Side-chain replacements in a minibinder against RecX

The target was the regulatory protein RecX from Gammaproteobacteria.

Target sequence: MKISNSSQQVQTEHLQEIKQIKKECLRLLTRRDHSRKEMQDKLAVKGYNLSQVSQVIDELTRQSWQDDTRYAESYARMRSHKGFGPVRIAFELRQQGIAADVVEKIVYSTPDDWAALLAQVYSKKYPRAGAIDSDERAKRFRFLLQRGFSSAMITDLFNHTLNP

Starting binder, 86 residues: SEEDEDEDDQPKSPIIQAVMNGDVQALAERLKSALESHVSRDELLAIVKMAEAAALRRKAAGENMPPPVTLEEAIAIFESLDEEEQ

Predicted starting complex, target first:
Amino acid sequence: MKISNSSQQVQTEHLQEIKQIKKECLRLLTRRDHSRKEMQDKLAVKGYNLSQVSQVIDELTRQSWQDDTRYAESYARMRSHKGFGPVRIAFELRQQGIAADVVEKIVYSTPDDWAALLAQVYSKKYPRAGAIDSDERAKRFRFLLQRGFSSAMITDLFNHTLNP
Amino acid sequence: SEEDEDEDDQPKSPIIQAVMNGDVQALAERLKSALESHVSRDELLAIVKMAEAAALRRKAAGENMPPPVTLEEAIAIFESLDEEEQ
Repeated sequence: MKISNSSQQVQTEHLQEIKQIKKECLRLLTRRDHSRKEMQDKLAVKGYNLSQVSQVIDELTRQSWQDDTRYAESYARMRSHKGFGPVRIAFELRQQGIAADVVEKIVYSTPDDWAALLAQVYSKKYPRAGAIDSDERAKRFRFLLQRGFSSAMITDLFNHTLNP
Repeated sequence: SEEDEDEDDQPKSPIIQAVMNGDVQALAERLKSALESHVSRDELLAIVKMAEAAALRRKAAGENMPPPVTLEEAIAIFESLDEEEQ
């Protein structure tokens, strides 16, 4: 019975799993940026040990292959270009594991830009000027809430657009 | 008019960013790291080619873009890394 060979076999298998995890992580990161949580979730689905996955992602973060702040900035830009507001983007980033201080910096850095985006989204969706009844106003309010603009922002927009 | 179909900002990889910024040194470092971890050379080259084409298209559309890393430069990087192989 060769007990010493069993110990070397286990260590070799650990090193091979770390190498395979790094290969899989880099395949993901070469195609596009990822949050730490998204990478962890994808590797967990494949059955990799989460402690080893975290170790590899820490290394890739030190090498700037992975960066949650860079990911979050790109994500927010992409979503805002699609007409989504700060409330929804903040929620989505938090669900992706982005730290609260990063989310706050992104969401609260340019409040005038969010107001301009809201006006742009509204005018594109409802291009015709004119009086609207209370049912249409409520419908429009719900649409803008679903897009992720706050009640206060929408109320301010309506006061300047519908009640000038 | 180009505004309604402007490219969504995509979460670009560090390789794509290096190509589009014309940063040959950054690209070489990223390719070396990926190859050492056995990411496919063919996949990496395809990504570089796509990134170069995207950068050239944006430049032709009037964006202020630096010259991207060319496919020829990327091939030279791969050849240089093969010579360093130990």

All structures and binding outcomes here were computed, and none has been tested by experiment.

Variant 1. Serine 37 to aspartate was made in the starting design, which served as the first parent (the best design so far). Ser37, in binder helix 2, only grazed target Lys22, Lys23 and Leu26. With this replacement, the binder was predicted to bind less readily. The variant could not be placed reliably on the target, so it was unclear why an acid fared poorly beside two lysines. Ser37 was kept.

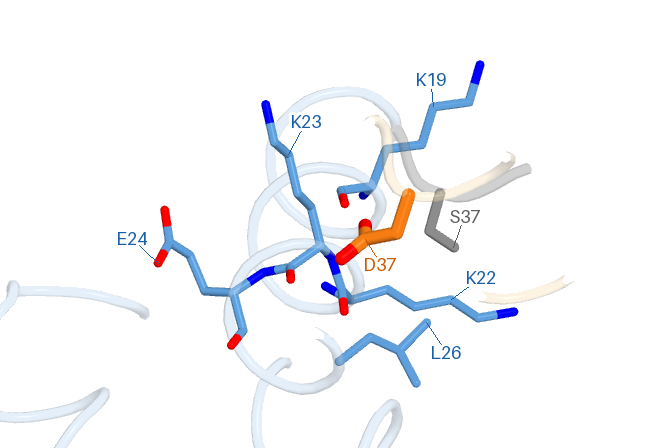
Serine 37 to aspartate, laid onto the parent's pose near target Lys22, Lys23 and Leu26, with the old side chain gray, the new one orange and target residues blue. Dashes in these pictures mark polar contacts in a single prediction; a bond that most other predictions lack is treated as absent in the text.

Variant 2. Serine 13 to tyrosine changed a binder loop residue that hydrogen-bonded to the backbone of target Thr30 and rested against Thr30 and Arg32. The replacement was predicted to be strongly unfavorable for binding and was dropped. No dependable model of the complex emerged. Tyrosine carries its hydroxyl at the far end of a large ring, so it probably could neither make serine's short-range bond nor fit the same space.

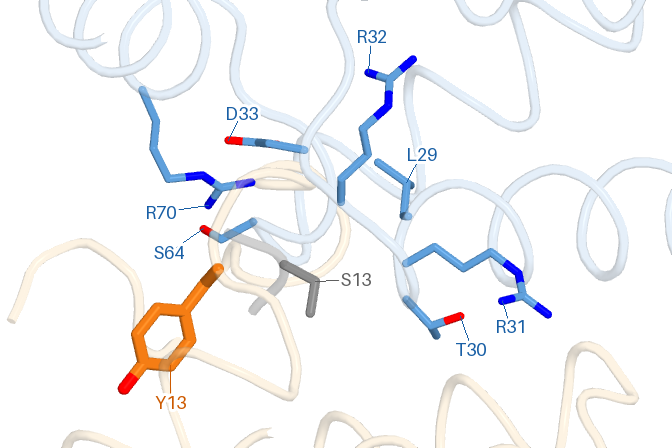
Serine 13 to tyrosine, overlaid on the parent's pose beside target Thr30, Arg31, Arg32 and Asp33.

Variant 3. Serine 37 to glutamine put a longer, neutral side chain where serine had brushed target Lys22, Lys23 and Leu26. The computed consequence was roughly preserved binding, and the parent stayed. Gln37 lay against target Lys22 and Leu26, while binder Val39 lost its contact with target Arg27. The gain and the loss may have offset each other.

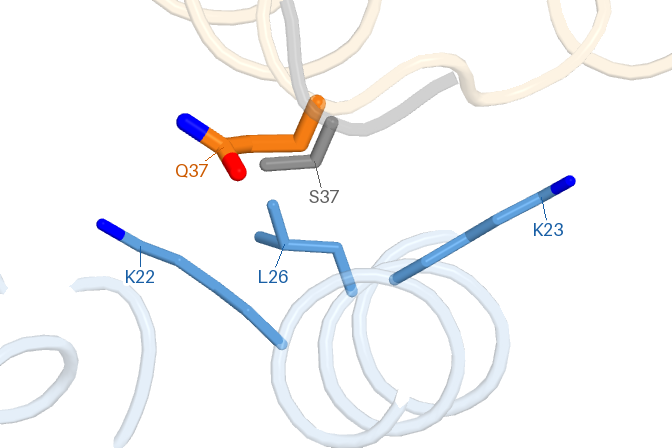
Serine 37 to glutamine, with target Lys22, Lys23 and Leu26.

Variant 4. Valine 39 to aspartate altered a binder loop residue that sat against target Leu26 and Arg27. The binder was now expected to bind far less readily, and Val39 was retained. The variant's position on the target was uncertain. Although an arginine was nearby, valine had probably been covering nonpolar surface on the leucine and the arginine's stem, where a carboxylate would shed water at considerable cost.

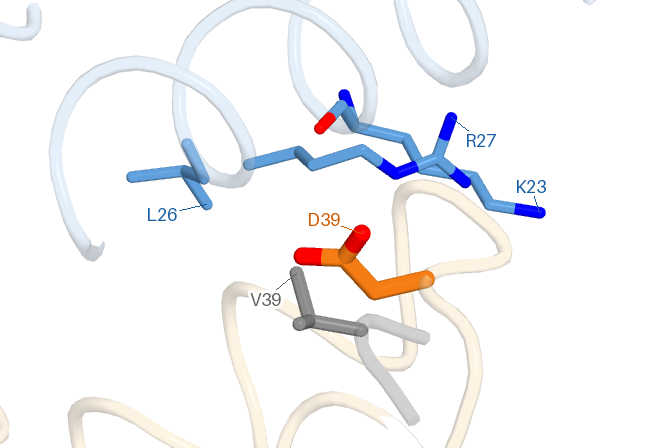
Valine 39 to aspartate, with target Lys23, Leu26 and Arg27.

Variant 5. Serine 37 to glycine removed the small side chain lying just within reach of target Lys22, Lys23 and Leu26. In this parent the replacement was modelled as unfavorable for binding, and it was not kept. There was no trustworthy bound structure to explain the result. Glycine makes a backbone more flexible, and it may have loosened the end of binder helix 2 in this particular sequence.

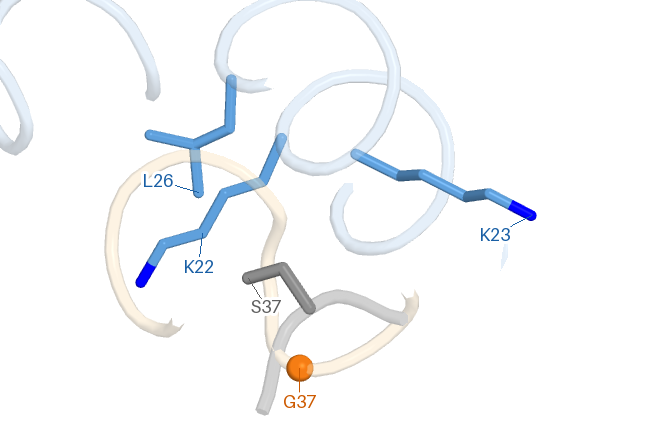
Serine 37 to glycine, superimposed on the parent's pose near target Lys22, Lys23 and Leu26.

Variant 6. Proline 14 to glutamine was made at the start of binder helix 1, where the proline ring leaned on target Trp65. The predicted consequence was greatly weakened binding, so Pro14 stayed. The variant had no well-defined bound position. Proline offers a compact, rigid surface that pairs well with aromatic rings, and a flexible, polar glutamine probably gave up both that fit and the local backbone restraint.

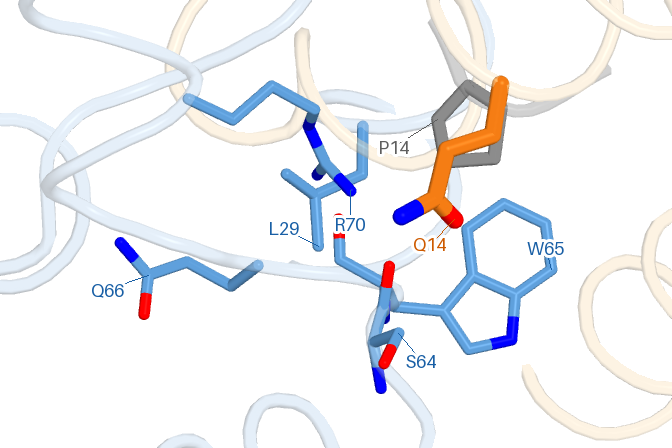
Proline 14 to glutamine, laid onto the parent's pose beside target Leu29, Trp65 and Arg70.

Variant 7. Glutamate 43 to isoleucine replaced the residue in binder helix 3 that formed a salt bridge with target Arg27. The resulting binder was predicted to bind less readily and was set aside. Its contacts could not be assigned with confidence. Isoleucine has no charge to pair with arginine, making loss of the salt bridge the likeliest cause.

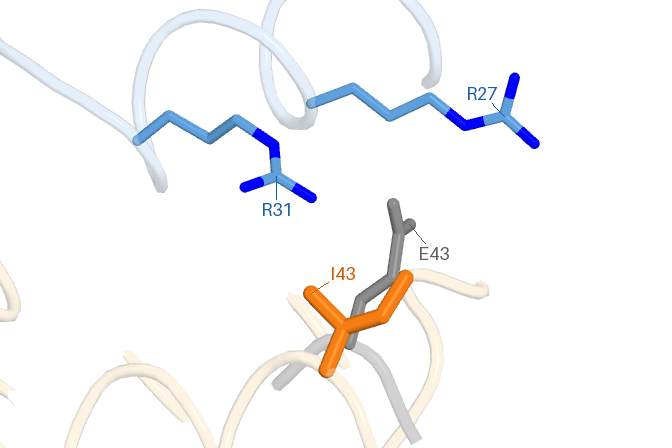
Glutamate 43 to isoleucine, with target Arg27 and Arg31.

Variant 8. Proline 11 to asparagine changed a binder loop residue that lay against target Tyr71 and Ser74 and shared a backbone-to-backbone hydrogen bond with target Asp33. The replacement was computed to be about neutral for binding, and the parent was unchanged. Asn11 made only glancing contact with target Arg32, Asp33, Tyr71 and Ser74, and binder Arg30 lost its hydrogen bond to the backbone of target Ser64. The thinner contacts did not explain the steady outcome, though they suggested that these interactions contributed little.

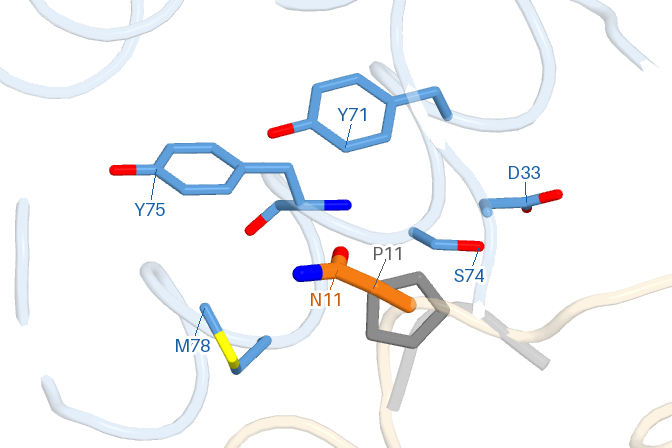
Proline 11 to asparagine, with target Asp33, Tyr71 and Ser74.

Variant 9. Serine 13 to glutamate put an acid in place of the hydroxyl that bonded to the target backbone at Thr30, next to Arg32. The modelled consequence was much weaker binding, and the replacement was discarded. No reliable complex was obtained. If serine donated its hydrogen bond to a backbone carbonyl, a charged glutamate could not do the same, and the neighboring target arginines evidently did not compensate.

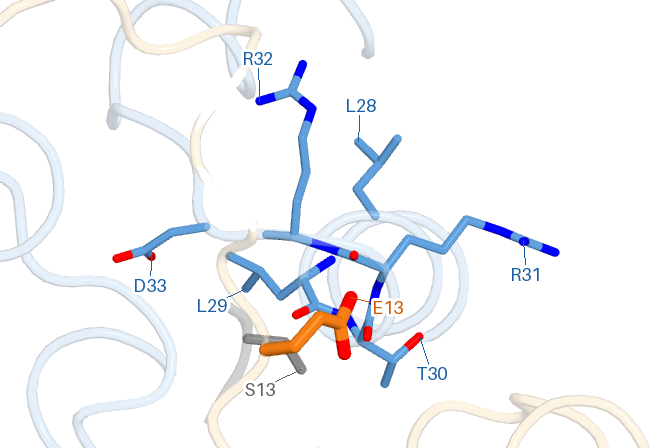
Serine 13 to glutamate, overlaid on the parent's pose near target Thr30, Arg31 and Arg32.

Variant 10. Alanine 34 to leucine enlarged a residue of binder helix 2 that had only marginal contact with target Leu26 and Trp65. The binder was then expected to engage the target less readily, so Ala34 was kept. The modelling did not settle on a bound arrangement. Leucine suits such nonpolar neighbors chemically, but the gap may have been too narrow for it.

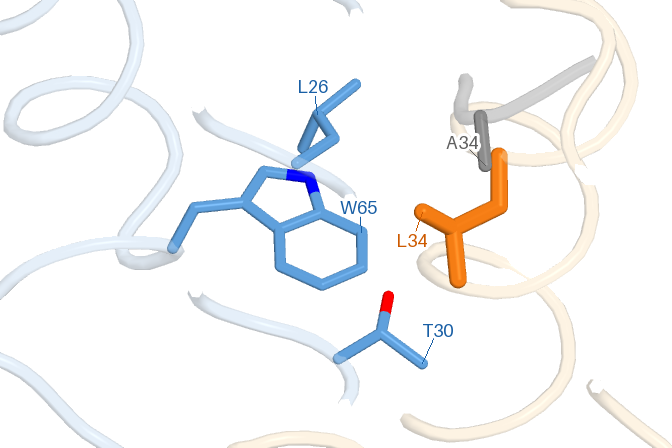
Alanine 34 to leucine, with target Leu26, Thr30 and Trp65.

Variant 11. Arginine 30 to serine shortened a side chain of binder helix 2 that lay along target Trp65 and hydrogen-bonded to the backbone of target Gln63 and Ser64. The replacement was predicted to be highly unfavorable for binding and was not carried forward. The variant could not be positioned with confidence. Serine was presumably too short either to reach those backbone atoms or to cover the tryptophan ring.

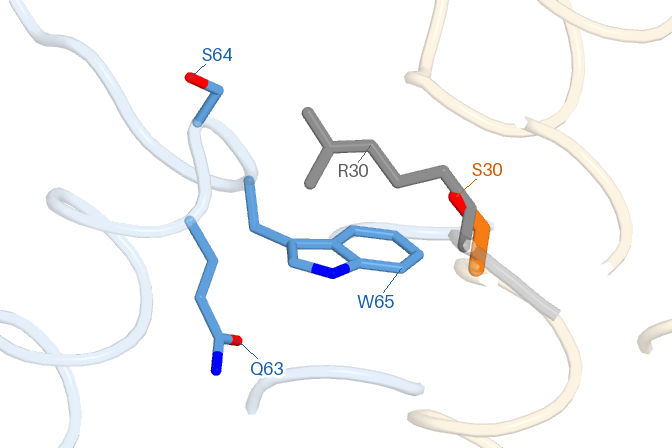
Arginine 30 to serine, with target Gln63, Ser64 and Trp65.

Variant 12. Serine 13 to aspartate placed a shorter acid at the loop position that touched target Thr30 and Arg32 and bonded to the Thr30 backbone. The computed consequence was sharply weakened binding, and Ser13 again stayed. There was no credible bound model. Aspartate is much closer to serine in size than tyrosine or glutamate is, which suggested that the site needed a neutral hydrogen-bond donor as well as a small side chain.

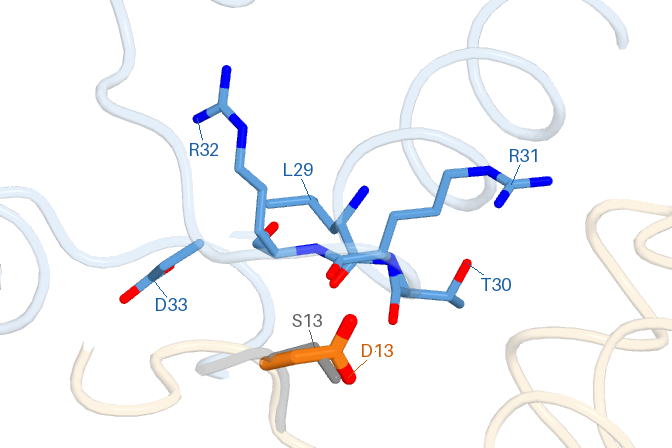
Serine 13 to aspartate, superimposed on the parent's pose beside target Thr30, Arg32 and Asp33.

Variant 13. Isoleucine 47 to valine trimmed one carbon from a residue of binder helix 3 that rested on target Thr30. The binder was now predicted to bind more readily, and this variant became the parent. Val47 touched both Thr30 and Arg31 of the target. Elsewhere, the backbone of binder Lys12 gained a hydrogen bond to target Ser74, while binder Arg30 lost its bond to the backbone of target Ser64. The smaller side chain may have let the binder settle differently against the target helix.

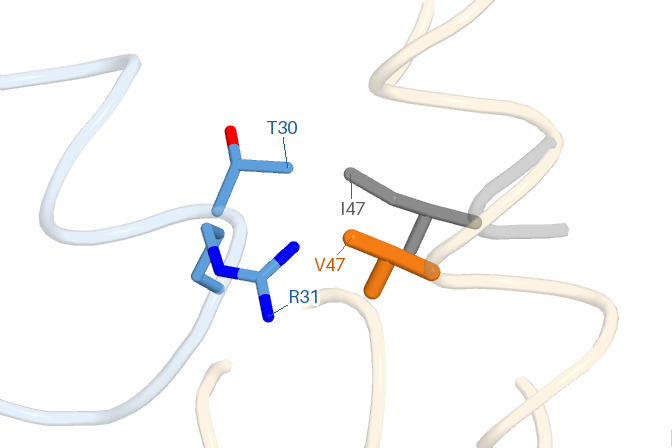
Isoleucine 47 to valine, with target Thr30 and Arg31.

Variant 14. Isoleucine 15 to leucine was made in the parent carrying Val47. Ile15, in binder helix 1, contacted target Thr30 and Trp65. The replacement was modelled as favorable for binding and was carried forward. Leu15 kept both partners, and binder Asp9 gained a salt bridge with target Lys82. Binder Lys12 lost its bond to target Ser74, and binder Val47 lost its contact with target Thr30. Moving the side-chain branch away from the backbone may have eased the fit, and leucine also tends to suit helices better than isoleucine does.

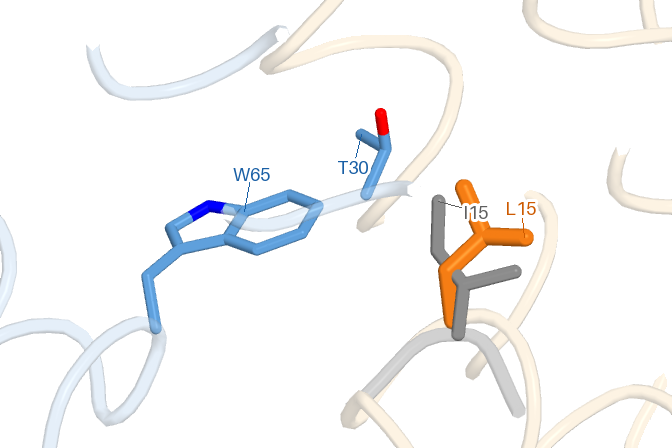
Isoleucine 15 to leucine, with target Thr30 and Trp65.

Variant 15. Histidine 38 to glycine was made in the parent carrying Leu15 and Val47. His38, in the loop after binder helix 2, only skimmed target Lys23. The predicted consequence was strengthened binding, and Gly38 joined the parent. Glycine had the same faint contact with Lys23, and a hydrogen bond between binder Gln10 and target Arg32 was lost, so the contacts did not account for the gain. Glycine can adopt backbone angles that are costly for other residues, and it possibly relaxed the turn leading into binder Val39.

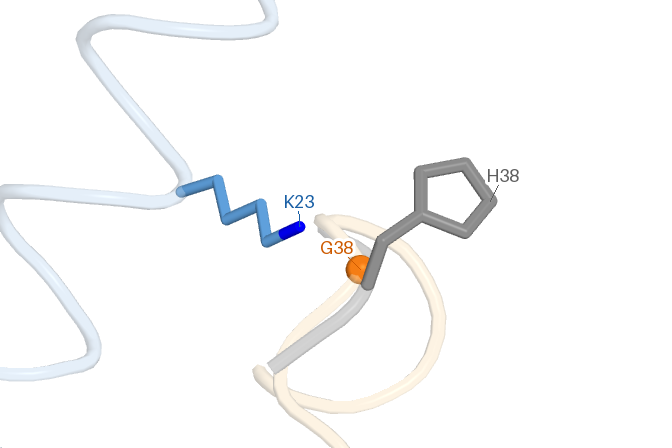
Histidine 38 to glycine, with target Lys23.

Variant 16. Glutamate 43 to isoleucine was repeated, now alongside Leu15, Gly38 and Val47, again removing the salt-bridge partner of target Arg27. This binder was predicted to bind far less readily, and Glu43 was retained. Ile43 still lay against Arg27 but could not pair with its charge, and binder Val39 lost contact with the same arginine. Together with variant 7, this suggested that nonpolar contact at position 43 was no substitute for the ion pair.

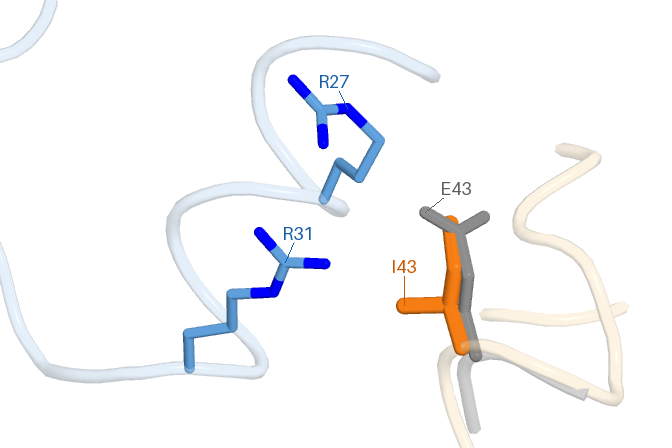
Glutamate 43 to isoleucine, shown beside target Arg27 and Arg31.

Variant 17. Serine 37 to glycine was repeated in the same parent, where Ser37 lightly touched target Lys19, Lys22, Lys23 and Leu26. Here the replacement was computed to be favorable for binding, and it was adopted. Gly37 kept those slight contacts, while binder Ala34 came to rest against target Trp65. The contrast with variant 5 showed that the predicted effect depended on the rest of the binder. Two adjacent glycines may have allowed a turn that seated helix 2 better, but the two parents also differed at positions 15 and 47, so the reversal could not be assigned to Gly38 alone.

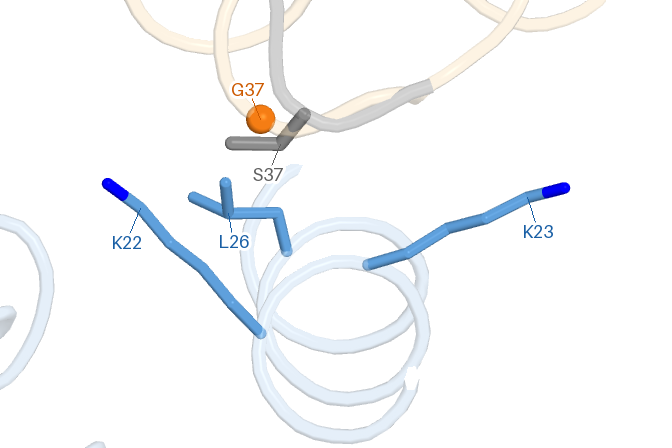
Serine 37 to glycine, with target Lys22, Lys23 and Leu26.

Variant 18. Serine 13 to aspartate was repeated in the parent that now included Gly37. Ser13 still hydrogen-bonded to the backbone of target Thr30 and sat against Thr30 and Arg32. The modelled consequence was greatly weakened binding, and the parent stood. As in variant 12, no reliable bound structure was found. The gains made elsewhere apparently could not make up for trading this hydroxyl for a charge.

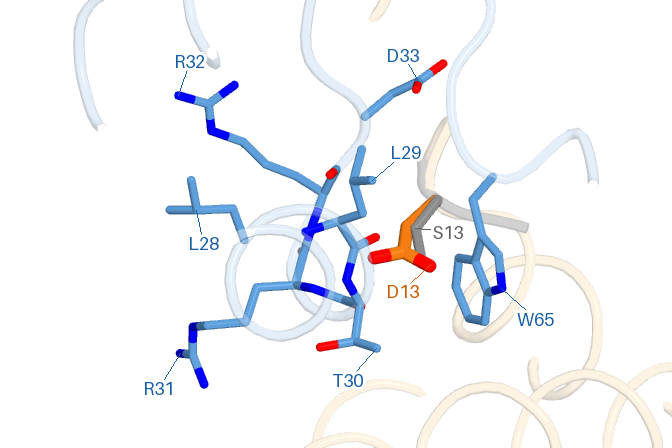
Serine 13 to aspartate, laid onto the parent's pose near target Thr30, Arg32, Asp33 and Trp65.

The best design overall was variant 17, which carried isoleucine 15 to leucine, serine 37 to glycine, histidine 38 to glycine and isoleucine 47 to valine. Its predicted binding was far better than that of the starting design, and its interface was modelled with confidence.

Final binder: SEEDEDEDDQPKSPLIQAVMNGDVQALAERLKSALEGGVSRDELLAVVKMAEAAALRRKAAGENMPPPVTLEEAIAIFESLDEEEQ

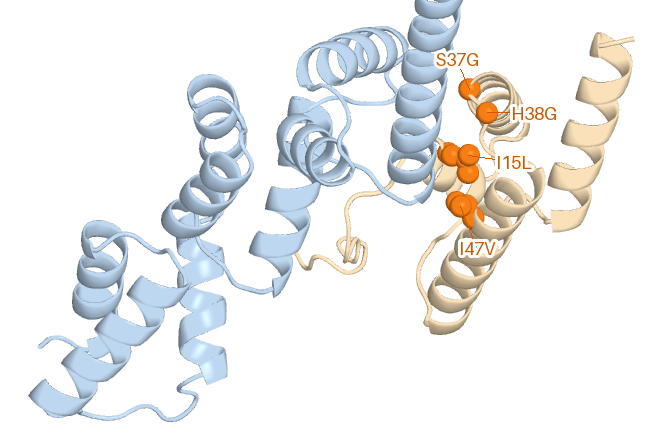
The whole final complex, with the target pale blue, the binder pale orange and the side chains that differ from the start as orange spheres.

The predictions favored a binder that covered target Trp65 and Thr30 with closely fitted side chains. In the final model, binder Pro14, Leu15, Arg30, Ser33 and Ala34 surrounded Trp65, with Ser33 also hydrogen-bonding to it and Arg30 reaching the backbone of target Gln63. Binder Ser13, Leu15 and Leu44 covered Thr30. The comparisons supported a small hydroxyl side chain at position 13, a rigid proline at 14, leucine over isoleucine at 15, a long hydrogen-bond donor at 30 and a small residue at 34. Around target Leu26 and Arg27, they favored a nonpolar residue at binder position 39 together with an acid at 43.

At the margins of the interface, the models preferred valine to isoleucine at binder position 47 and glycine to histidine at 38. Glycine at 37 was favored only with the other three replacements in place, and position 11 tolerated asparagine. The predictions argued against bulk or negative charge at 13, a larger side chain at 34, a flexible polar residue at 14, a short one at 30 and loss of the charge at 43. They also argued against adding acids simply because this face of RecX is rich in lysine and arginine: aspartate at 13, 37 and 39 was disfavored in each case, despite a positive target residue nearby.